Side-chain substitutions in a minibinder against a DUF4160 protein

An arginine, long and positively charged, sat in a loop of the target, a DUF4160 domain-containing protein from Cyanobacteriota. The site around it included a tyrosine, the N-terminal methionine, several strand residues and a loop carrying proline, valine and lysine in succession.

Target sequence: MVTVFKLGGVLYLIYTRDHHPPHVHVKPSPVKPEWELRIYLGQRKDGSKDRYGKSFGDTEILAGKLKASKIQEYVELLAQHIEQAWEVWTSIYGDTP

Starting minibinder, 80 residues: SLAAKVAEYREYMNLVREYFLEKMQENPGDLKKQLKYKDAVIEDFGEEVAKQHDDPETIAGLVAVMKAELEALFAEFNNQ

Modelled complex:
């Protein structure tokens, strides 16, 4: 697992044994998180729909429950760190054609 | 090698250390509760590692390193 960043106690991680499309995991603790969110990255250049049909800010709740306003807040925070996220993603999985 | 795997997990393991430190700070002087958290965190870390690997040797190696680090952190926190 590689950390992209931590802000306000919330962790933004990329797992080293995972899958495409490009995405970030978001959770409130490293162990037994009350919730877990996946945020897709889209295309590197602009976040537009990638070849898998995902755009930046597309999400999936993997565990627990989250209000839509909180999901949007986490997406907006990730947007501010998007180049960090891509640097980590490509260091693990390589460039996406 | 185990050293290469620890390097790969270093930032995540540091987050686990910070999490456990917070739990001890929330329960100063309550050694039984702190040790209960330590054991729970080690078990939970093992579950997270098992999601990323299917070979028992890698899982056991990372868990053993994490356990040793949390034991040292517990001793350091309570001997100050």
């Amino acid at each position: 697992m590689v950390t992209v960043f931590k802000l306000g106690g919330v962790l933004y991680l990329i797992y080293t044994r995972d899958h495409h499309p490009p995405h970030v995991h978001v959770k409130p603790s490293p162990v037994k998180p009350e919730w877990e969110l996946r945020i897709y990255l889209g295309q590197r250049k602009d976040g537009s729909k990638d070849r898998y049909g995902k755009s930046f800010g597309d999400t999936e709740i993997l565990a627990g429950k989250l209000k839509a306003s909180k999901i949007q807040e986490y997406v907006e925070l990730l947007a501010q760190h998007i180049e960090q996220a891509w640097e980590v993603w490509t260091s693990i999985y390589g460039d996406t054609p | 090698s185990l050293a290469a795997k620890v390097a790969e997990y270093r930032e995540y393991m540091n987050l686990v250390r910070e999490y456990f430190l917070e739990k001890m700070q929330e329960n100063p002087g309550d050694l039984k509760k702190q040790l209960k958290y330590k054991d729970a965190v080690i078990e939970d870390f093992g579950e997270e590692v098992a999601k990323q690997h299917d070979d028992p040797e890698t899982i056991a190696g990372l868990v053993a390193v994490m356990k040793a680090e949390l034991e040292a952190l517990f001793a350091e926190f309570n001997n100050q």

Each trial altered the parent, meaning the best design so far, and was compared with it. All structures and changes in binding described here were computed, and none was measured.

Trial 1 made Y9P in the binder's first helix. The starting design had no reliable pose on the target, so the contacts of Y9 were unknown. Predicted affinity was about unchanged, and the parent stayed. Proline usually strains a helix, but any cost may have been hard to see when neither design could be placed.

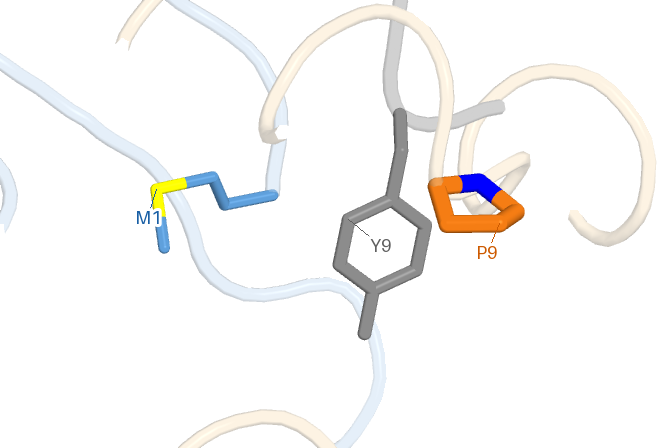
Y9P is shown with target M1, with the old side chain in gray, the new one in orange and target residues in blue. Throughout, dashed lines are the polar contacts of just the one model drawn; the description keeps to bonds found in a majority of the models.

Trial 2 tried V16L, also in the first helix, where the valine's partners were likewise uncertain. The calculation disfavored it, and valine was kept. Leucine adds hydrophobic bulk, but the variant had no dependable pose to explain the result.

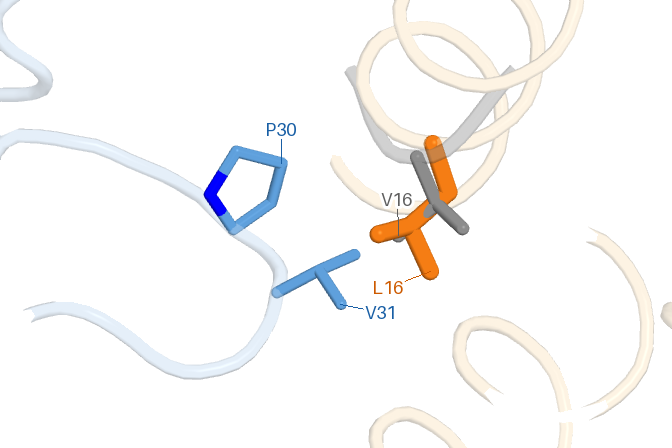
V16L is shown with target P30 and V31.

Trial 3 shortened an acidic side chain in the second helix with E48D. No contacts could be assigned to the glutamate. Predicted affinity fell, and the substitution was dropped. The pose remained unresolved, so drawing the same charge closer to the helix offered no evident help.

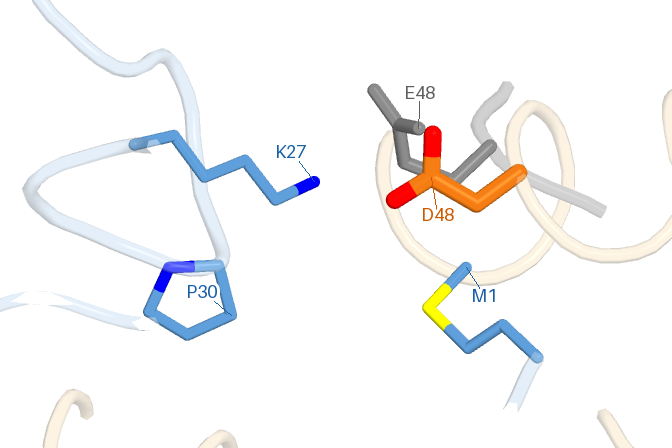
E48D is shown with target M1, K27 and P30.

Trial 4 reversed the charge of that same glutamate with E48R. Predicted affinity rose, and the variant became the parent. The binder now had a well-defined pose, in which R48 lay against target Y15 and hydrogen-bonded to it. Arginine's reach and hydrogen-bond donors probably suited the tyrosine well enough to outweigh the nearby positive charge of target K27.

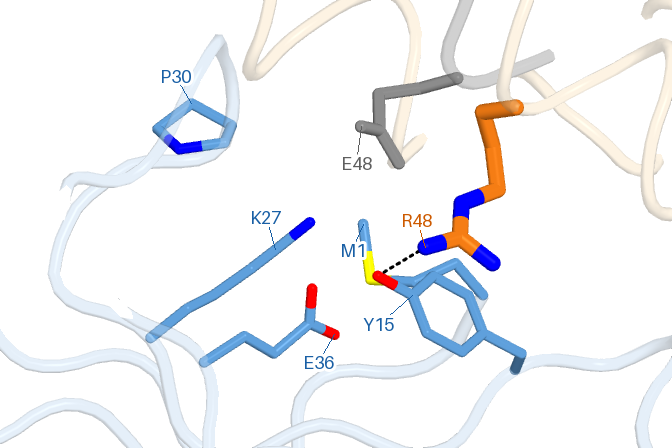
E48R is shown with target M1, Y15, K27, P30 and E36.

Trial 5 combined E11R and D44E. Binder E11, in the first helix, had touched target V2 and hydrogen-bonded to the side chain and backbone of T3. Binder D44, in the second, had rested against target V31 and K32 and bonded to the K32 backbone. The pair was predicted to impair binding severely and was discarded. The variant could no longer be placed reliably. Either substitution might have disrupted a backbone hydrogen bond, but their effects could not be separated.

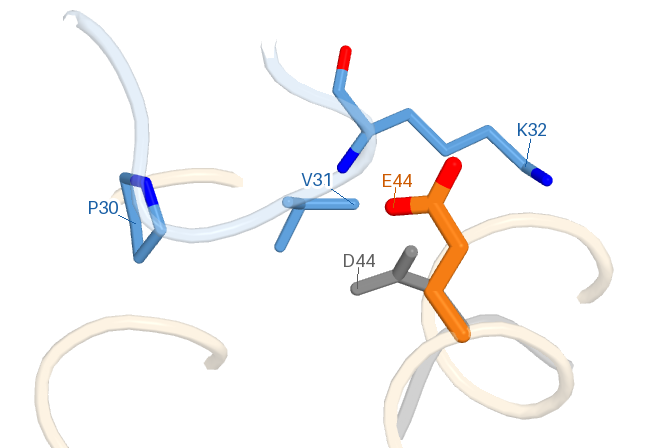
D44E is shown with target P30, V31 and K32, with the variant laid onto the parent's pose.

Trial 6 made V41A in the second helix, where the valine had touched target V31. The calculation favored it, and it was carried forward. Alanine still met V31, and binder Y12 gained a hydrogen bond to the backbone of target P30. The smaller side chain may have let this loop settle closer, and alanine also suits a helix better than valine does.

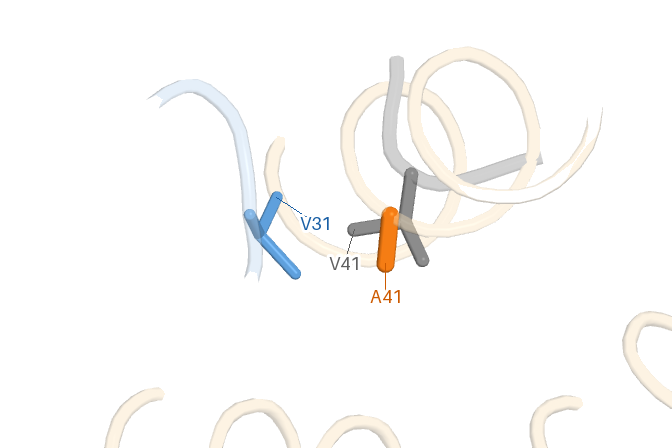
V41A is shown with target V31.

Trial 7 paired V16A with R48S. Binder V16 had touched target V31, while R48 had leaned on and hydrogen-bonded to target Y15, near K27, and in this parent also formed a salt bridge with target E36. Predicted affinity fell sharply, and neither substitution was kept. No trustworthy pose remained. Both shortened side chains may have fallen out of reach of their partners, though neither could be singled out.

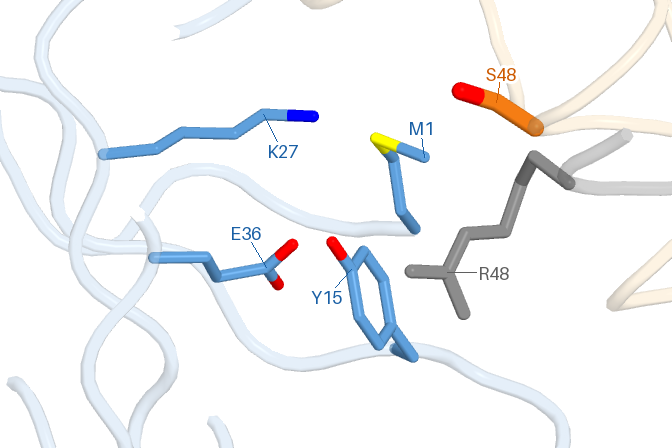
R48S is shown with target M1, Y15, K27 and E36.

Trial 8 made R48P, replacing the same arginine that had engaged target Y15 and E36. The calculation strongly disfavored it, and the parent stood. Proline made no lasting contact with the target, and binder H53 lost touch with target R17. Binder Y12 gained contact with target P30, and binder D54 a salt bridge with R17, but these did not compensate. Proline probably distorted the helix as well as removing the arginine's interactions.

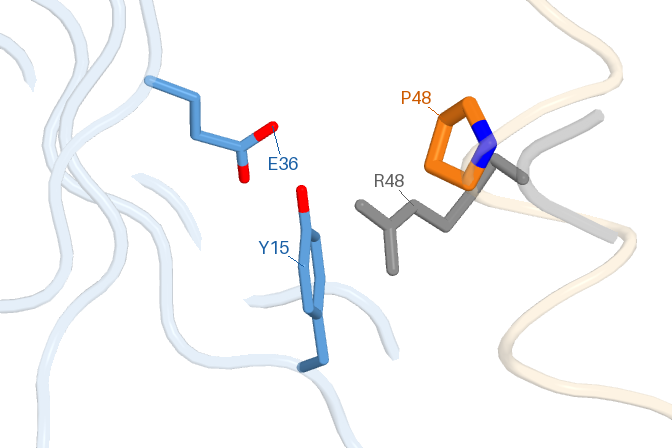
R48P is shown with target Y15 and E36.

Trial 9 introduced E11Y, where the glutamate had touched target V2 and hydrogen-bonded to T3. Predicted affinity was lower, so glutamate stayed. The tyrosine rested on T3 without those bonds. Binder Y9 gained contact with target M1, and binder Y12 and V16 with target P30, but target R17 lost its salt bridge to binder E8 and its contact with H53. Added packing apparently could not replace well-placed polar interactions.

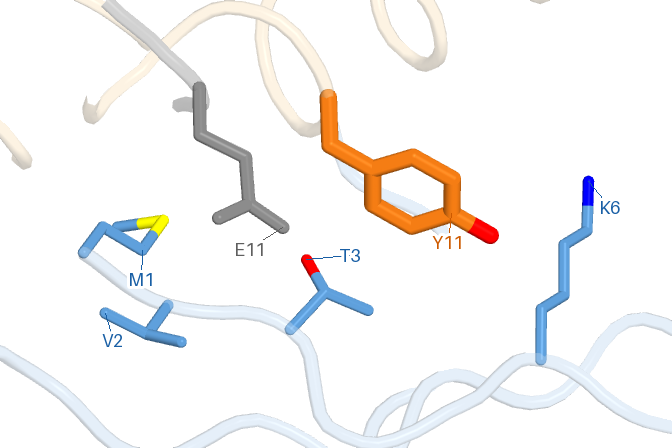
E11Y is shown with target M1, V2, T3 and K6.

Trial 10 made Y9E and Y12E together in the first helix. Y9 had only grazed target R17, while Y12 had lain against target M1 and bonded to the P30 backbone. The pair was predicted to improve binding, and both entered the parent. E9 merely brushed M1 and R17, and E12 kept the M1 contact without the hydrogen bond. Binder E11 now also reached M1, and binder Q52 met target Y15. Removing bulky rings may have allowed a closer fit, and acids may have suited the basic residues nearby, but the credit belonged to the pair.

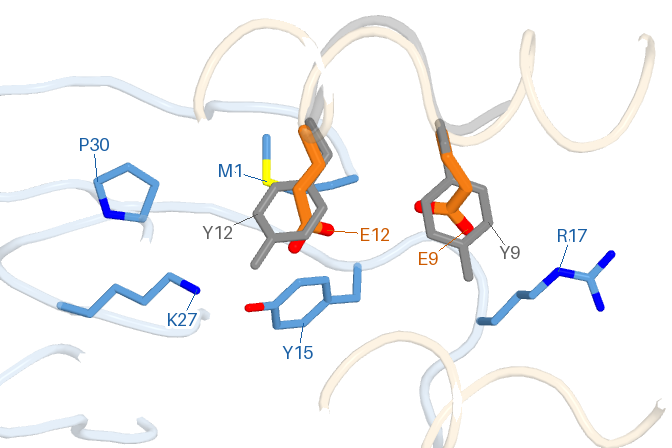
Y12E and Y9E are shown with target M1, Y15, R17, K27 and P30.

Trial 11 tested E8F in the first helix. The glutamate had hydrogen-bonded to target T16 and lain along R17, forming a salt bridge with it. Predicted affinity was far lower, and the variant was set aside. Phenylalanine touched only T16. Target R17 gained bonds to binder Q52 and D54 and was no longer near the like charge of binder K5, but it lost contact with H53. The direct charge pairing with E8 probably mattered more than these gains.

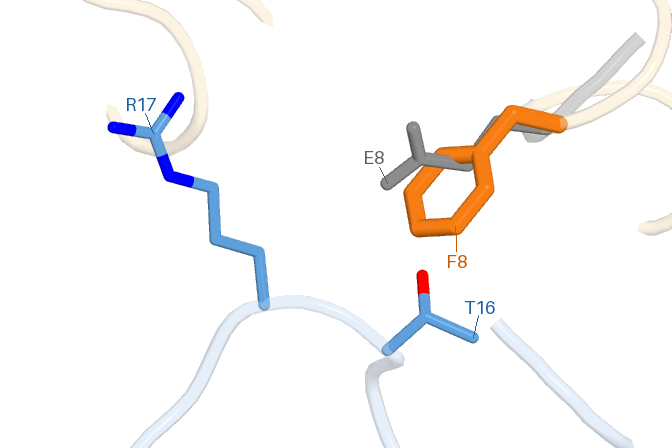
E8F is shown with target T16 and R17.

Trial 12 made R48L. In this parent, the arginine had simply rested against target Y15. The calculation disfavored leucine, and arginine was retained. Leucine also touched Y15, but binder E8 lost its hydrogen bond to target T16 and its close fit against R17. Covering the tyrosine seemed insufficient, and the longer, polar arginine may have helped to position the rest of the interface.

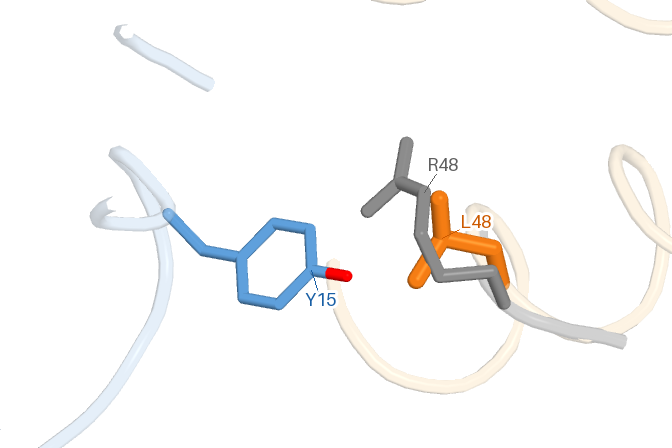
R48L is shown with target Y15.

Trial 13 used E8S to put a small polar group in place of the glutamate that had held target T16 and R17. Predicted affinity dropped steeply, and the parent was unchanged. Serine scarcely reached T16, although backbone hydrogen bonds appeared between binder R48 and target P30 and between binder Q52 and target R17. Since a large ring and a small hydroxyl fared alike, the missing negative charge was the likeliest common cause.

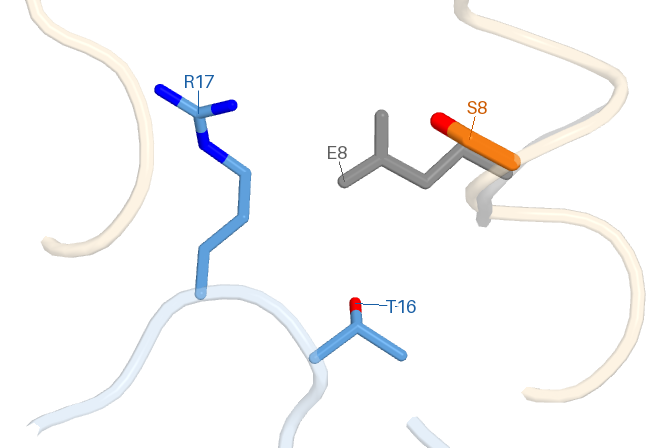
E8S is shown with target T16 and R17.

Trial 14 made E12L, where the glutamate had touched target M1. It was predicted to impair binding and was not kept. Leucine still met M1, and binder R48 regained its salt bridge with target E36, while binder E8 lost its bond to target T16. These contacts did not clearly explain the result, but a methionine neighbor was evidently not enough reason to make this position hydrophobic.

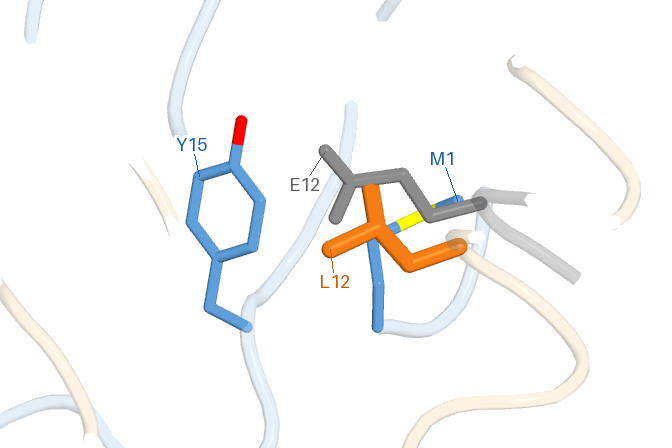
E12L is shown with target M1 and Y15.

Trial 15 introduced D44I. The aspartate had sat against target V31 and K32 and hydrogen-bonded to the K32 backbone. Predicted affinity fell a long way, and the variant was rejected. Its pose was uncertain. Isoleucine's branched, nonpolar side chain cannot form that bond and may also have crowded the loop.

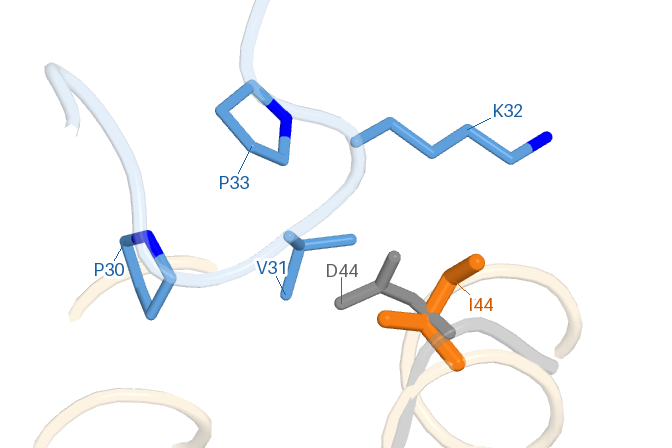
D44I is shown with target P30, V31, K32 and P33.

Trial 16 made L15D in the first helix, where leucine had nestled against target M1 and P30. The calculation heavily disfavored it, so leucine remained. The variant could not be placed with confidence. A short, charged side chain between nonpolar partners would probably give up both hydrophobic contact and its favorable surroundings in water.

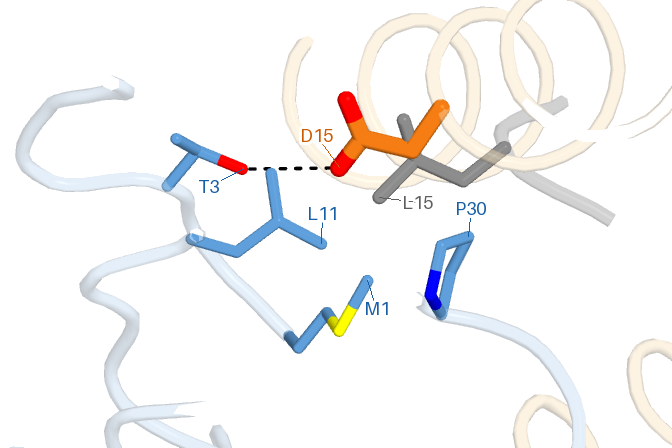
L15D is shown with target M1, T3, L11 and P30.

Trial 17 tried H53E in a binder loop, where histidine had lain against target R17. Predicted affinity was much lower, and histidine was kept. The glutamate made only glancing contact with R17 and formed no salt bridge. The flat ring probably gave the arginine a surface to rest on, which an opposite charge could not replace without suitable geometry.

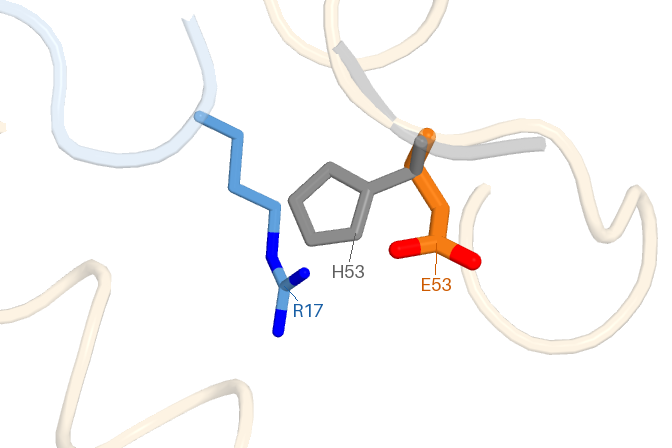
H53E is shown with target R17.

Trial 18 made D44S, replacing the aspartate that had touched target V31 and K32 and bonded to the K32 backbone. Predicted affinity rose, and the substitution was adopted. Serine preserved the V31 contact and the backbone bond, though it no longer pressed against K32 and binder E8 lost its bond to target T16. Set beside D44I, this suggested that the position called for a compact hydrogen-bonding group, with no need for a charge.

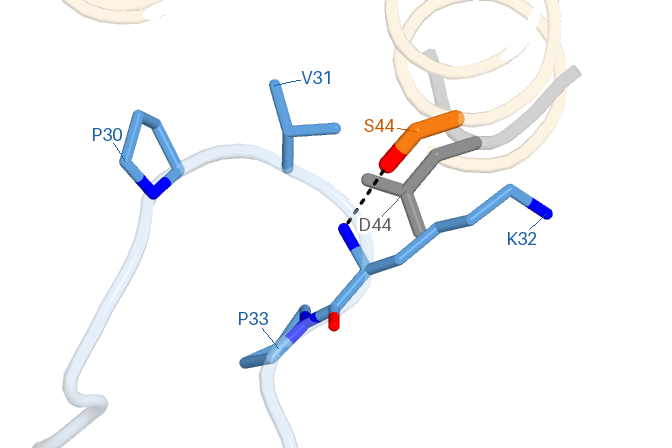
D44S is shown with target P30, V31, K32 and P33.

The variant from trial 18 was the best overall, carrying Y9E, Y12E, V41A, D44S and E48R. Its predicted affinity was far higher than that of the start, and its interface was modelled with confidence.

Final sequence: SLAAKVAEEREEMNLVREYFLEKMQENPGDLKKQLKYKDAAIESFGERVAKQHDDPETIAGLVAVMKAELEALFAEFNNQ

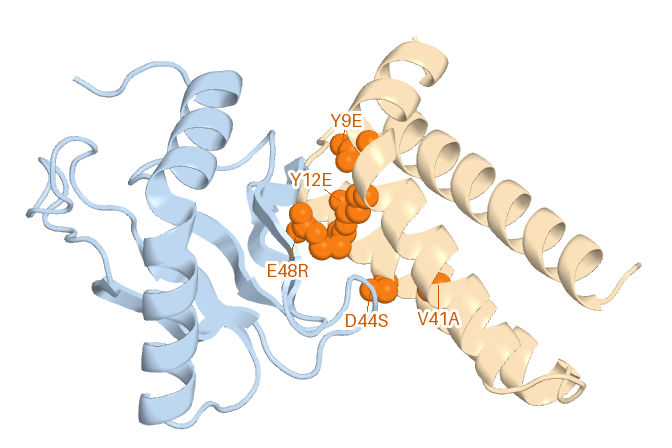
The final complex is shown with the target in pale blue, the binder in pale orange and the side chains that differ from the start as orange spheres.

The predictions favored a binder that met target R17 with a glutamate at position 8 and a histidine at 53, supported by Q52 at the arginine's backbone. At the target's N-terminus, they favored glutamate at binder position 11 to hydrogen-bond with T3, and leucine at 15 to cover target M1, L11 and P30. Glutamates at binder positions 9 and 12 were preferred as a pair over tyrosines, and arginine was the best residue tried at 48, facing target Y15.

Against the target loop from P30 to K32, the calculation preferred small side chains on the second helix: alanine at 41 and a hydrogen-bonding serine at 44. Binder V16, Y19 and A40 added packing there, and E43 paired with target K32, although the last three were never varied. The single substitutions predicted to cost most were removal of the acid at 8, an acid at 15 or 53, nonpolar bulk at 44 and proline at 48. Tyrosine at 11 and leucine at 12 or 48 were also disfavored, even though each still touched the target.